# Designing a minibinder for myosin-binding protein H

The binder covers a surface made mostly of loops on the fibronectin type-III domain of human myosin-binding protein H. Proline, leucine, methionine and valine side chains form a nonpolar patch, bordered by glutamates at one end and an arginine at the other.

Target sequence: APLLLTLDDVSSSSVTVSWEPPERLGRLGLQGYVLELCREGASEWVPVSARPMMVTQQTVRNLALGDKFLLRVSAVSSAGAGPPAMLDQPIHIREN

Starting binder, 64 residues: MSPAERRRLIEMLKDIIVALYDIRRRMMRSGGASERDIRNMKAAINLVAEVANGLMDEEDRERQ

Modelled complex:
């Protein structure tokens, strides 16, 4: 699992989070990371990007005031997505 | 550039990114590297990753 998923910044329309690579990236051919959100009240996790991304920091944009959701990130390899790391608490989008 | 060369560059960048994270991890473990250098290394790696992501975006558009 990725390590240290951290909330770096929250604005009225965006949130920035960062993380660290898993202790062992492995030789399974890292394809990137998938950041997902799950809105309050929903059961579905929705990917933020269309494909795994090689970065360890990402800004989620186009959020509306009042949005509340959970975030998680998984490392993706040729074997598929690994276990996710999740933020401890939901994010609230509010005016700064 | 050609699709084959783009794919080659992408794989080279992925290998470099993995190696740079390994170096950064070793810097953290040694205790001799400054926090600034460790932070700067992560920032530099993410800039390289953005280049790799851009090449991958172009590759995906060609497959569509």
């Amino acid at each position: 699992a990725p390590l240290l998923l951290t909330l770096d910044d929250v604005s009225s329309s965006s949130v920035t989070v960062s993380w660290e690579p898993p202790e062992r990236l492995g030789r399974l051919g890292l394809q990137g990371y998938v950041l997902e959100l799950c809105r309050e009240g929903a059961s579905e996790w929705v990917p933020v990007s269309a494909r795994p991304m090689m970065v360890t920091q990402q800004t989620v944009r186009n959020l509306a005031l009042g949005d509340k959701f959970l975030l998680r990130v998984s490392a993706v390899s040729s074997a598929g997505a690994g276990p996710p790391a999740m933020l401890d608490q939901p994010i609230h989008i509010r005016e700064n | 550039m050609s699709p084959a060369e783009r794919r080659r560059l992408i794989e080279m960048l992925k290998d470099i990114i993995v190696a740079l994270y390994d170096i950064r991890r070793r810097m953290m473990r040694s205790g001799g590297a400054s926090e600034r250098d460790i932070r700067n290394m992560k920032a530099a790696i993410n800039l390289v990753a953005e280049v790799a992501n851009g090449l991958m975006d172009e590759e995906d558009r060609e497959r569509q």

The binder meets this surface with two helices. Helix 1 reaches from target M54 to the loop carrying E20, P21 and L25, while helix 2 follows the target loop from R51 to T56. All structures and binding effects described here come from computation, not experiment.

## 1. M56Q

Glutamine in place of M56 on helix 2 leaves predicted binding about the same. The methionine lies against target R51 and hydrogen-bonds to it through the binder backbone. The variant cannot be placed reliably, so its contacts offer no explanation. The starting sequence remains the working design.

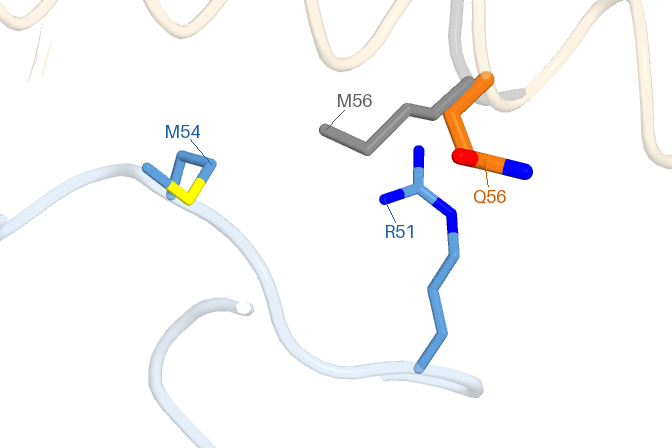
M56Q beside target R51 and M54, with the old side chain in gray, the new one in orange and target residues in blue. Here and below, any dashes link polar atoms that lie close in one sampled model; some don't hold up in repeat predictions, and the text doesn't count them.

## 2. I17K

With I17K on helix 1, the design is predicted to bind more weakly. Isoleucine rests on target M54, whereas the lysine's position is uncertain. A charged group is probably a poor partner for that nonpolar side chain, and I17 stays.

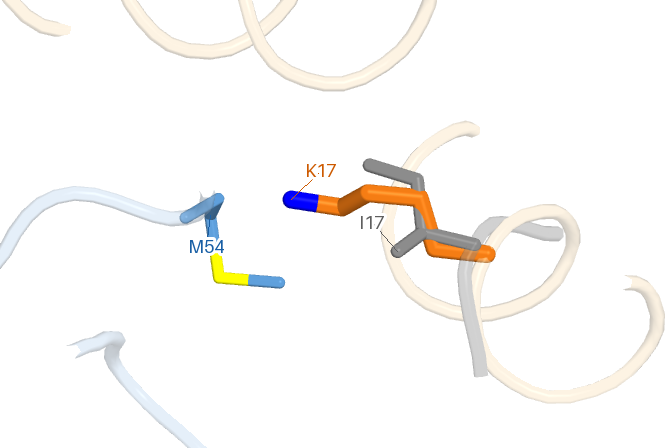
I17K near target M54, with the variant laid onto the earlier design's pose.

## 3. N53D

The helix 2 replacement N53D is predicted to bind far more tightly. Asparagine simply leans on target M53. Aspartate packs against target M53 and M54, hydrogen-bonds to the backbone of M54 and V55, and engages R51 through a salt bridge and a hydrogen bond from its own backbone. A carboxylate can accept bonds from backbone NH groups while pairing with arginine, which likely explains the gain.

On helix 1, binder K14 gains packing and a hydrogen bond with target Q31, and binder Y21 gains a hydrogen bond to target Y33 while losing its packing on T56. This variant becomes the working design.

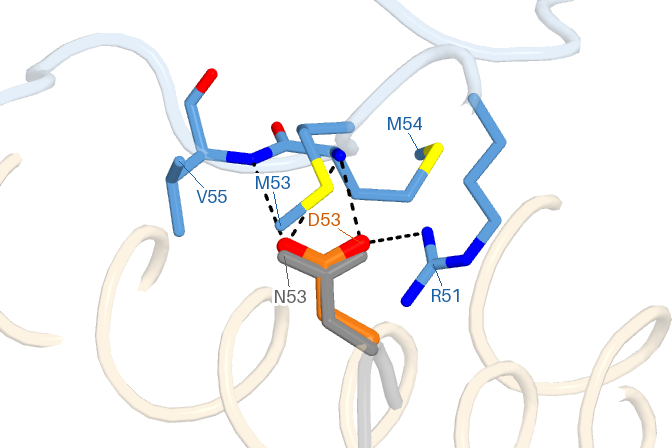
N53D with target R51, M53, M54 and V55.

## 4. Y21F, A49L and D53M

Together, Y21F on helix 1 and A49L and D53M on helix 2 are predicted to bind far worse. The variant has no dependable pose to inspect. Phenylalanine lacks the hydroxyl that bonds to target Y33, leucine may crowd target M54 and V55 where alanine fits, and methionine cannot reproduce the aspartate's polar bonds. Their separate effects are unresolved, and none is kept.

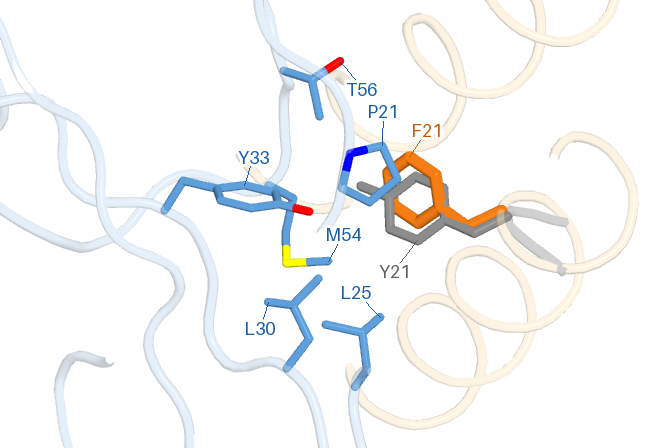
Y21F among target P21, L25, L30, Y33, M54 and T56, superimposed on the earlier design's pose.

## 5. D57W

Predicted binding weakens when D57W is made on helix 2. The aspartate forms a salt bridge with target R51, but tryptophan finds no lasting partner. Binder D53 also loses its bonds to R51, and binder Y21 trades target Y33 for T56. D57 may therefore help hold the arginine where D53 can reach it, and it is retained.

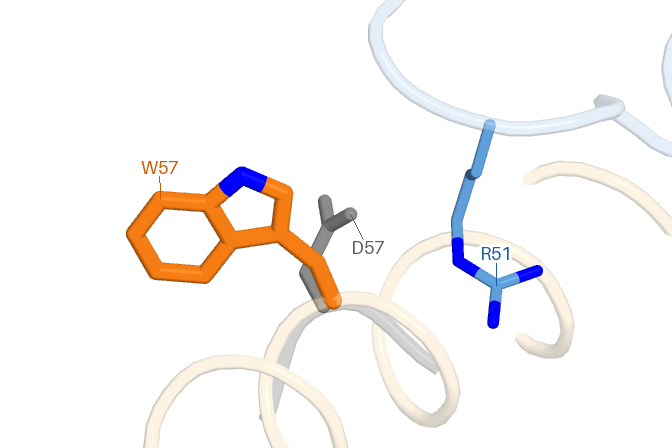
D57W next to target R51.

## 6. K42M

The K42M variant, changed on helix 2, is predicted to bind better. Lysine forms a salt bridge with target E20 and a hydrogen bond to the backbone of target W19. Methionine gives these up and settles against target T56. Elsewhere, binder Y21 gains packing on target L30, and binder R25 on target E23.

Polar bonds at a surface compete with water, so the added packing plausibly outweighs their loss. M42 joins the working design.

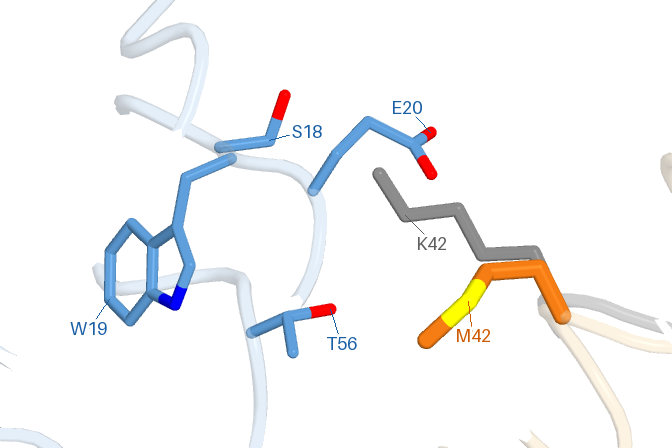
K42M with target S18, W19, E20 and T56.

## 7. I17T

On helix 1, I17T is predicted to bind worse. Threonine still touches target M54, but is smaller and more polar. Binder N46 loses its hydrogen bond to the backbone of target T56, although binder M42 and E50 pick up packing on target P21 and V55, respectively. Taken with the lysine result, this suggests that target M54 prefers a nonpolar neighbor. Isoleucine is kept.

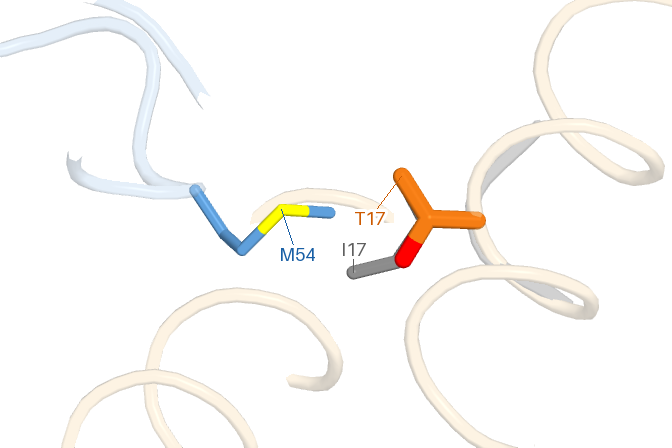
I17T beside target M54.

## 8. D53F

Making D53F on helix 2 gives a variant predicted to bind far more weakly. Where the ring would sit is unclear, but it can neither pair its charge with target R51, having none, nor replace the hydrogen bonds to the backbone of target M54 and V55. That loss is the likely cause, and the working design is unchanged.

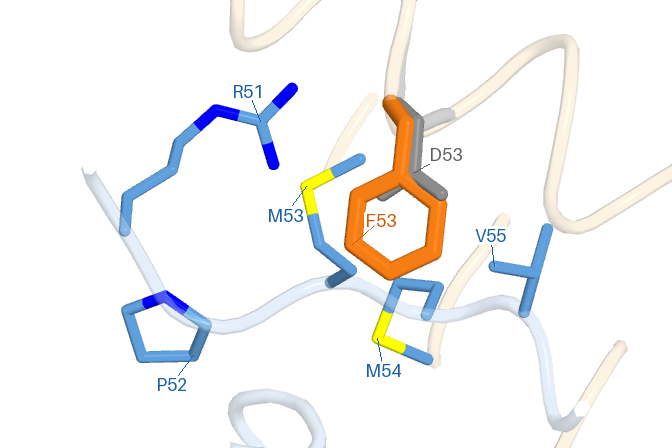
D53F overlaid on the earlier design's pose, with target R51, P52, M53, M54 and V55.

## 9. D53W

At the same position, D53W is predicted to bind far worse. No trustworthy placement emerges for tryptophan either. Although target M53, M54 and V55 have nonpolar side chains, this site seems to reward a small group that can bond to their backbone. Aspartate stays.

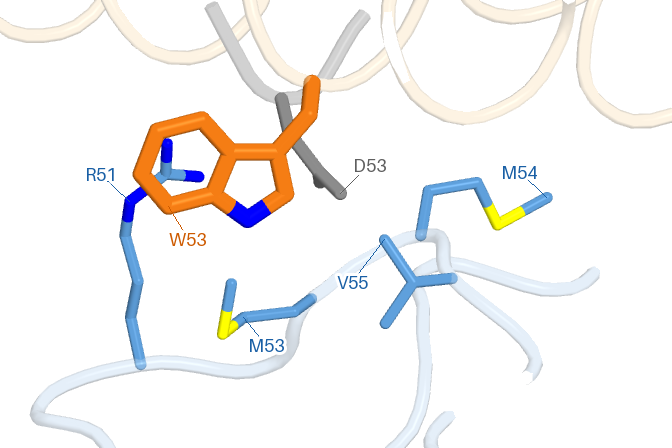
D53W with target R51, M53, M54 and V55.

## 10. Y21M

Y21M on helix 1 is predicted to bind about as well as the working design. Methionine preserves the tyrosine's packing against target P21, L25 and L30 without its hydrogen bond to Y33, and binder M42 gains contact with target P21. Covering the nonpolar patch appears to matter more than having a ring or hydroxyl. The replacement is not adopted from this variant.

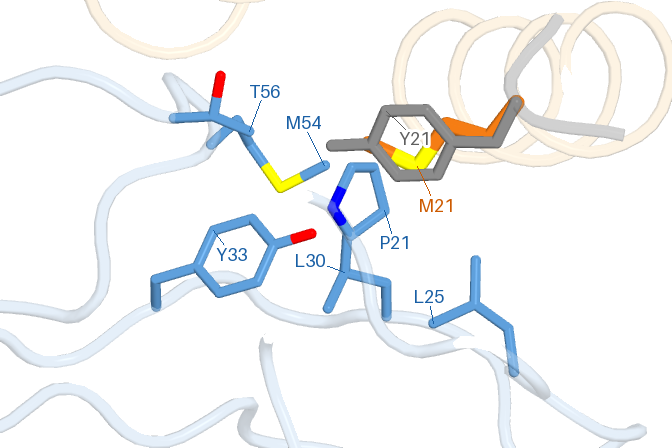
Y21M among target P21, L25, L30, Y33, M54 and T56.

## 11. N46Q

Lengthening a helix 2 side chain with N46Q makes little difference to predicted binding. Both amides hydrogen-bond to the side chain and backbone of target T56, which probably explains the tolerance. Binder Y21 loses its contacts with target L30 and Y33, and binder R25 its bond to the backbone of target P22, at no evident net cost. N46 remains.

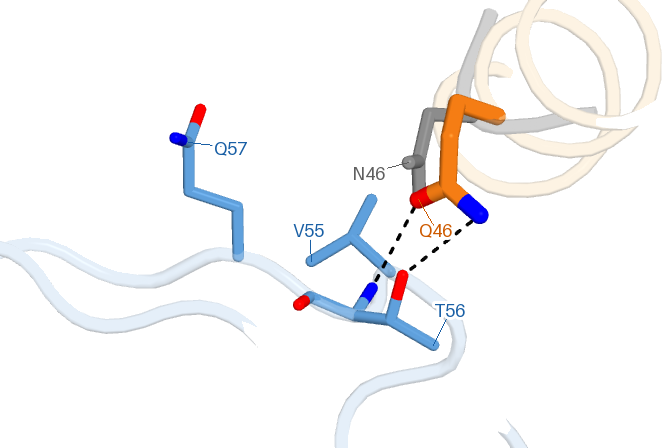
N46Q beside target V55, T56 and Q57.

## 12. Y21M, D22E and M28K

The variant combining Y21M, D22E and M28K, all on helix 1, is predicted to bind more tightly. Binder M21 covers target P21, L25 and L30, and packs against Y33 where tyrosine made a hydrogen bond. Position 22 has no stable contact before or after. Binder K28 forms a salt bridge with target E20, whereas M28 had no consistent partner. Meanwhile, binder K14 loses packing on target Q31, and binder R25 loses bonds to the backbone of target P22 and E23.

Since Y21M alone changes little, the new salt bridge is an attractive explanation, but no variant isolates M28K or D22E. All three replacements enter the working design.

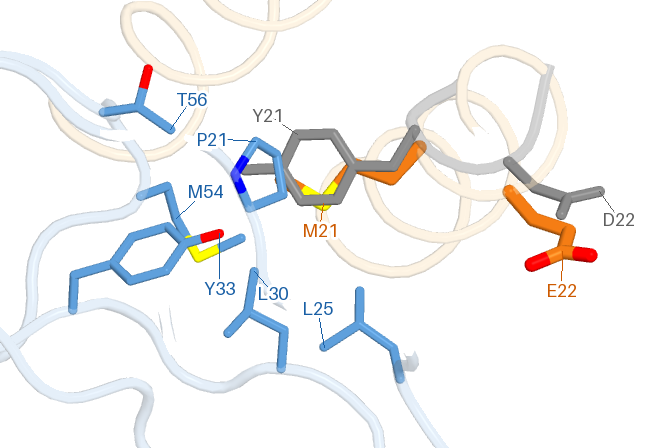
Y21M and D22E with target P21, L25, L30, Y33, M54 and T56.

## 13. M56E

Predicted binding is essentially unchanged by M56E on helix 2. Glutamate keeps the packing against target R51 and adds a salt bridge to it. Binder K14 gains a bond to the backbone of target Q31, while binder R29 loses its salt bridge with target E23. With binder D53, D57 and D60 already around the arginine, another acid may have little to add. M56 is retained.

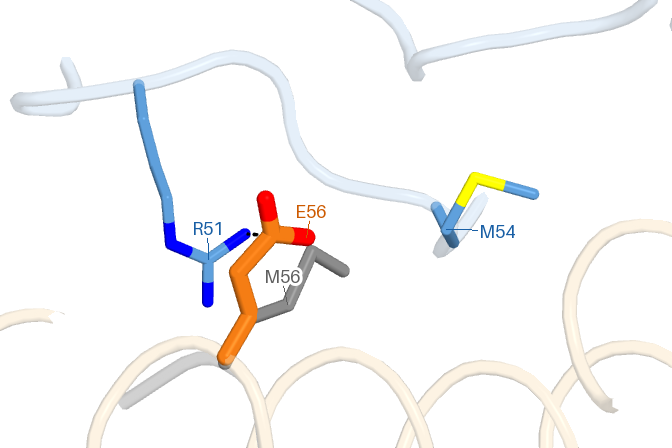
M56E near target R51 and M54.

## 14. A49E

With A49E on helix 2, the binder is predicted to bind far more weakly. Alanine's methyl group sits against target M54 and V55, and the glutamate variant cannot be positioned with confidence. A longer, charged side chain probably finds neither room nor a polar partner there, so alanine stays.

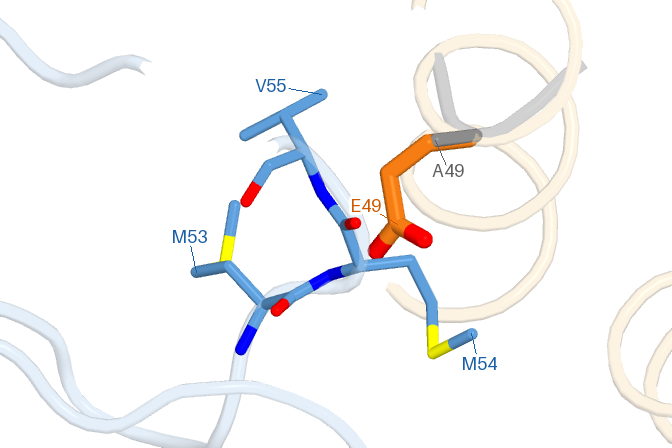
A49E with target M53, M54 and V55, shown on the earlier design's pose.

## 15. R29K

The helix 1 replacement R29K is predicted to bind neither appreciably better nor worse. Arginine forms a salt bridge with target E23, while lysine makes no persistent contact. That bridge appears to contribute little, and the working design keeps R29.

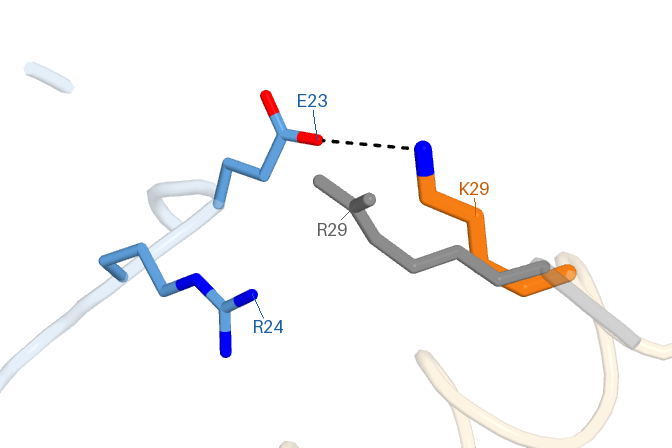
R29K beside target E23 and R24.

## 16. R24P, N46M and A49S

Combining R24P on helix 1 with N46M and A49S on helix 2 yields a design predicted to bind far worse. Proline loses the arginine's salt bridge with target E20 and may distort the helix. Methionine exchanges hydrogen bonds to target T56 for packing on V55 and T56. Serine still touches target M54 and V55, but brings a hydroxyl to a nonpolar site.

Binder R29 also loses target E23, and binder M42 loses target P21 and T56. No single replacement can be blamed, and all are dropped.

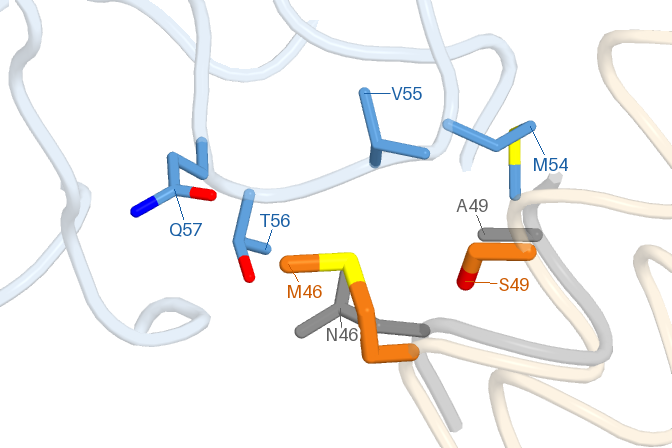
N46M and A49S with target M54, V55, T56 and Q57.

## What the target wants from a binder

The best design carries Y21M, D22E, M28K, K42M and N53D. Its interface is confidently modelled, and it is predicted to bind far more tightly than the starting design.

Final sequence: MSPAERRRLIEMLKDIIVALMEIRRRMKRSGGASERDIRNMMAAINLVAEVADGLMDEEDRERQ

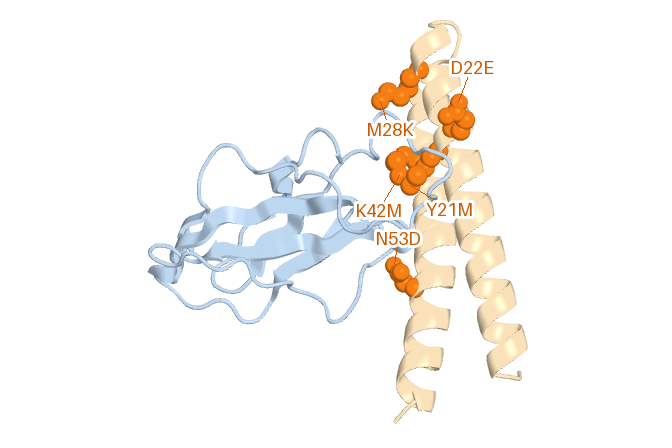
The final complex, with the target in pale blue, the binder in pale orange and side chains that differ from the start as orange spheres.

Above all, the predictions favor aspartate at binder position 53, joining target R51 to the backbone of M54 and V55, with binder D57 supporting the same arginine. Against target M54, they favor nonpolar isoleucine at 17 and small alanine at 49. Methionine is preferred to lysine at 42, either amide serves at 46 opposite target T56, and tyrosine or methionine at 21 covers target P21, L25 and L30. Basic residues at 24 and 28 complement target E20, though neither position is tested alone.

Binder positions 29 and 56 tolerate the replacements tried. The predictions argue against aromatic bulk at 53 or 57, lysine or threonine at 17, and glutamate at 49.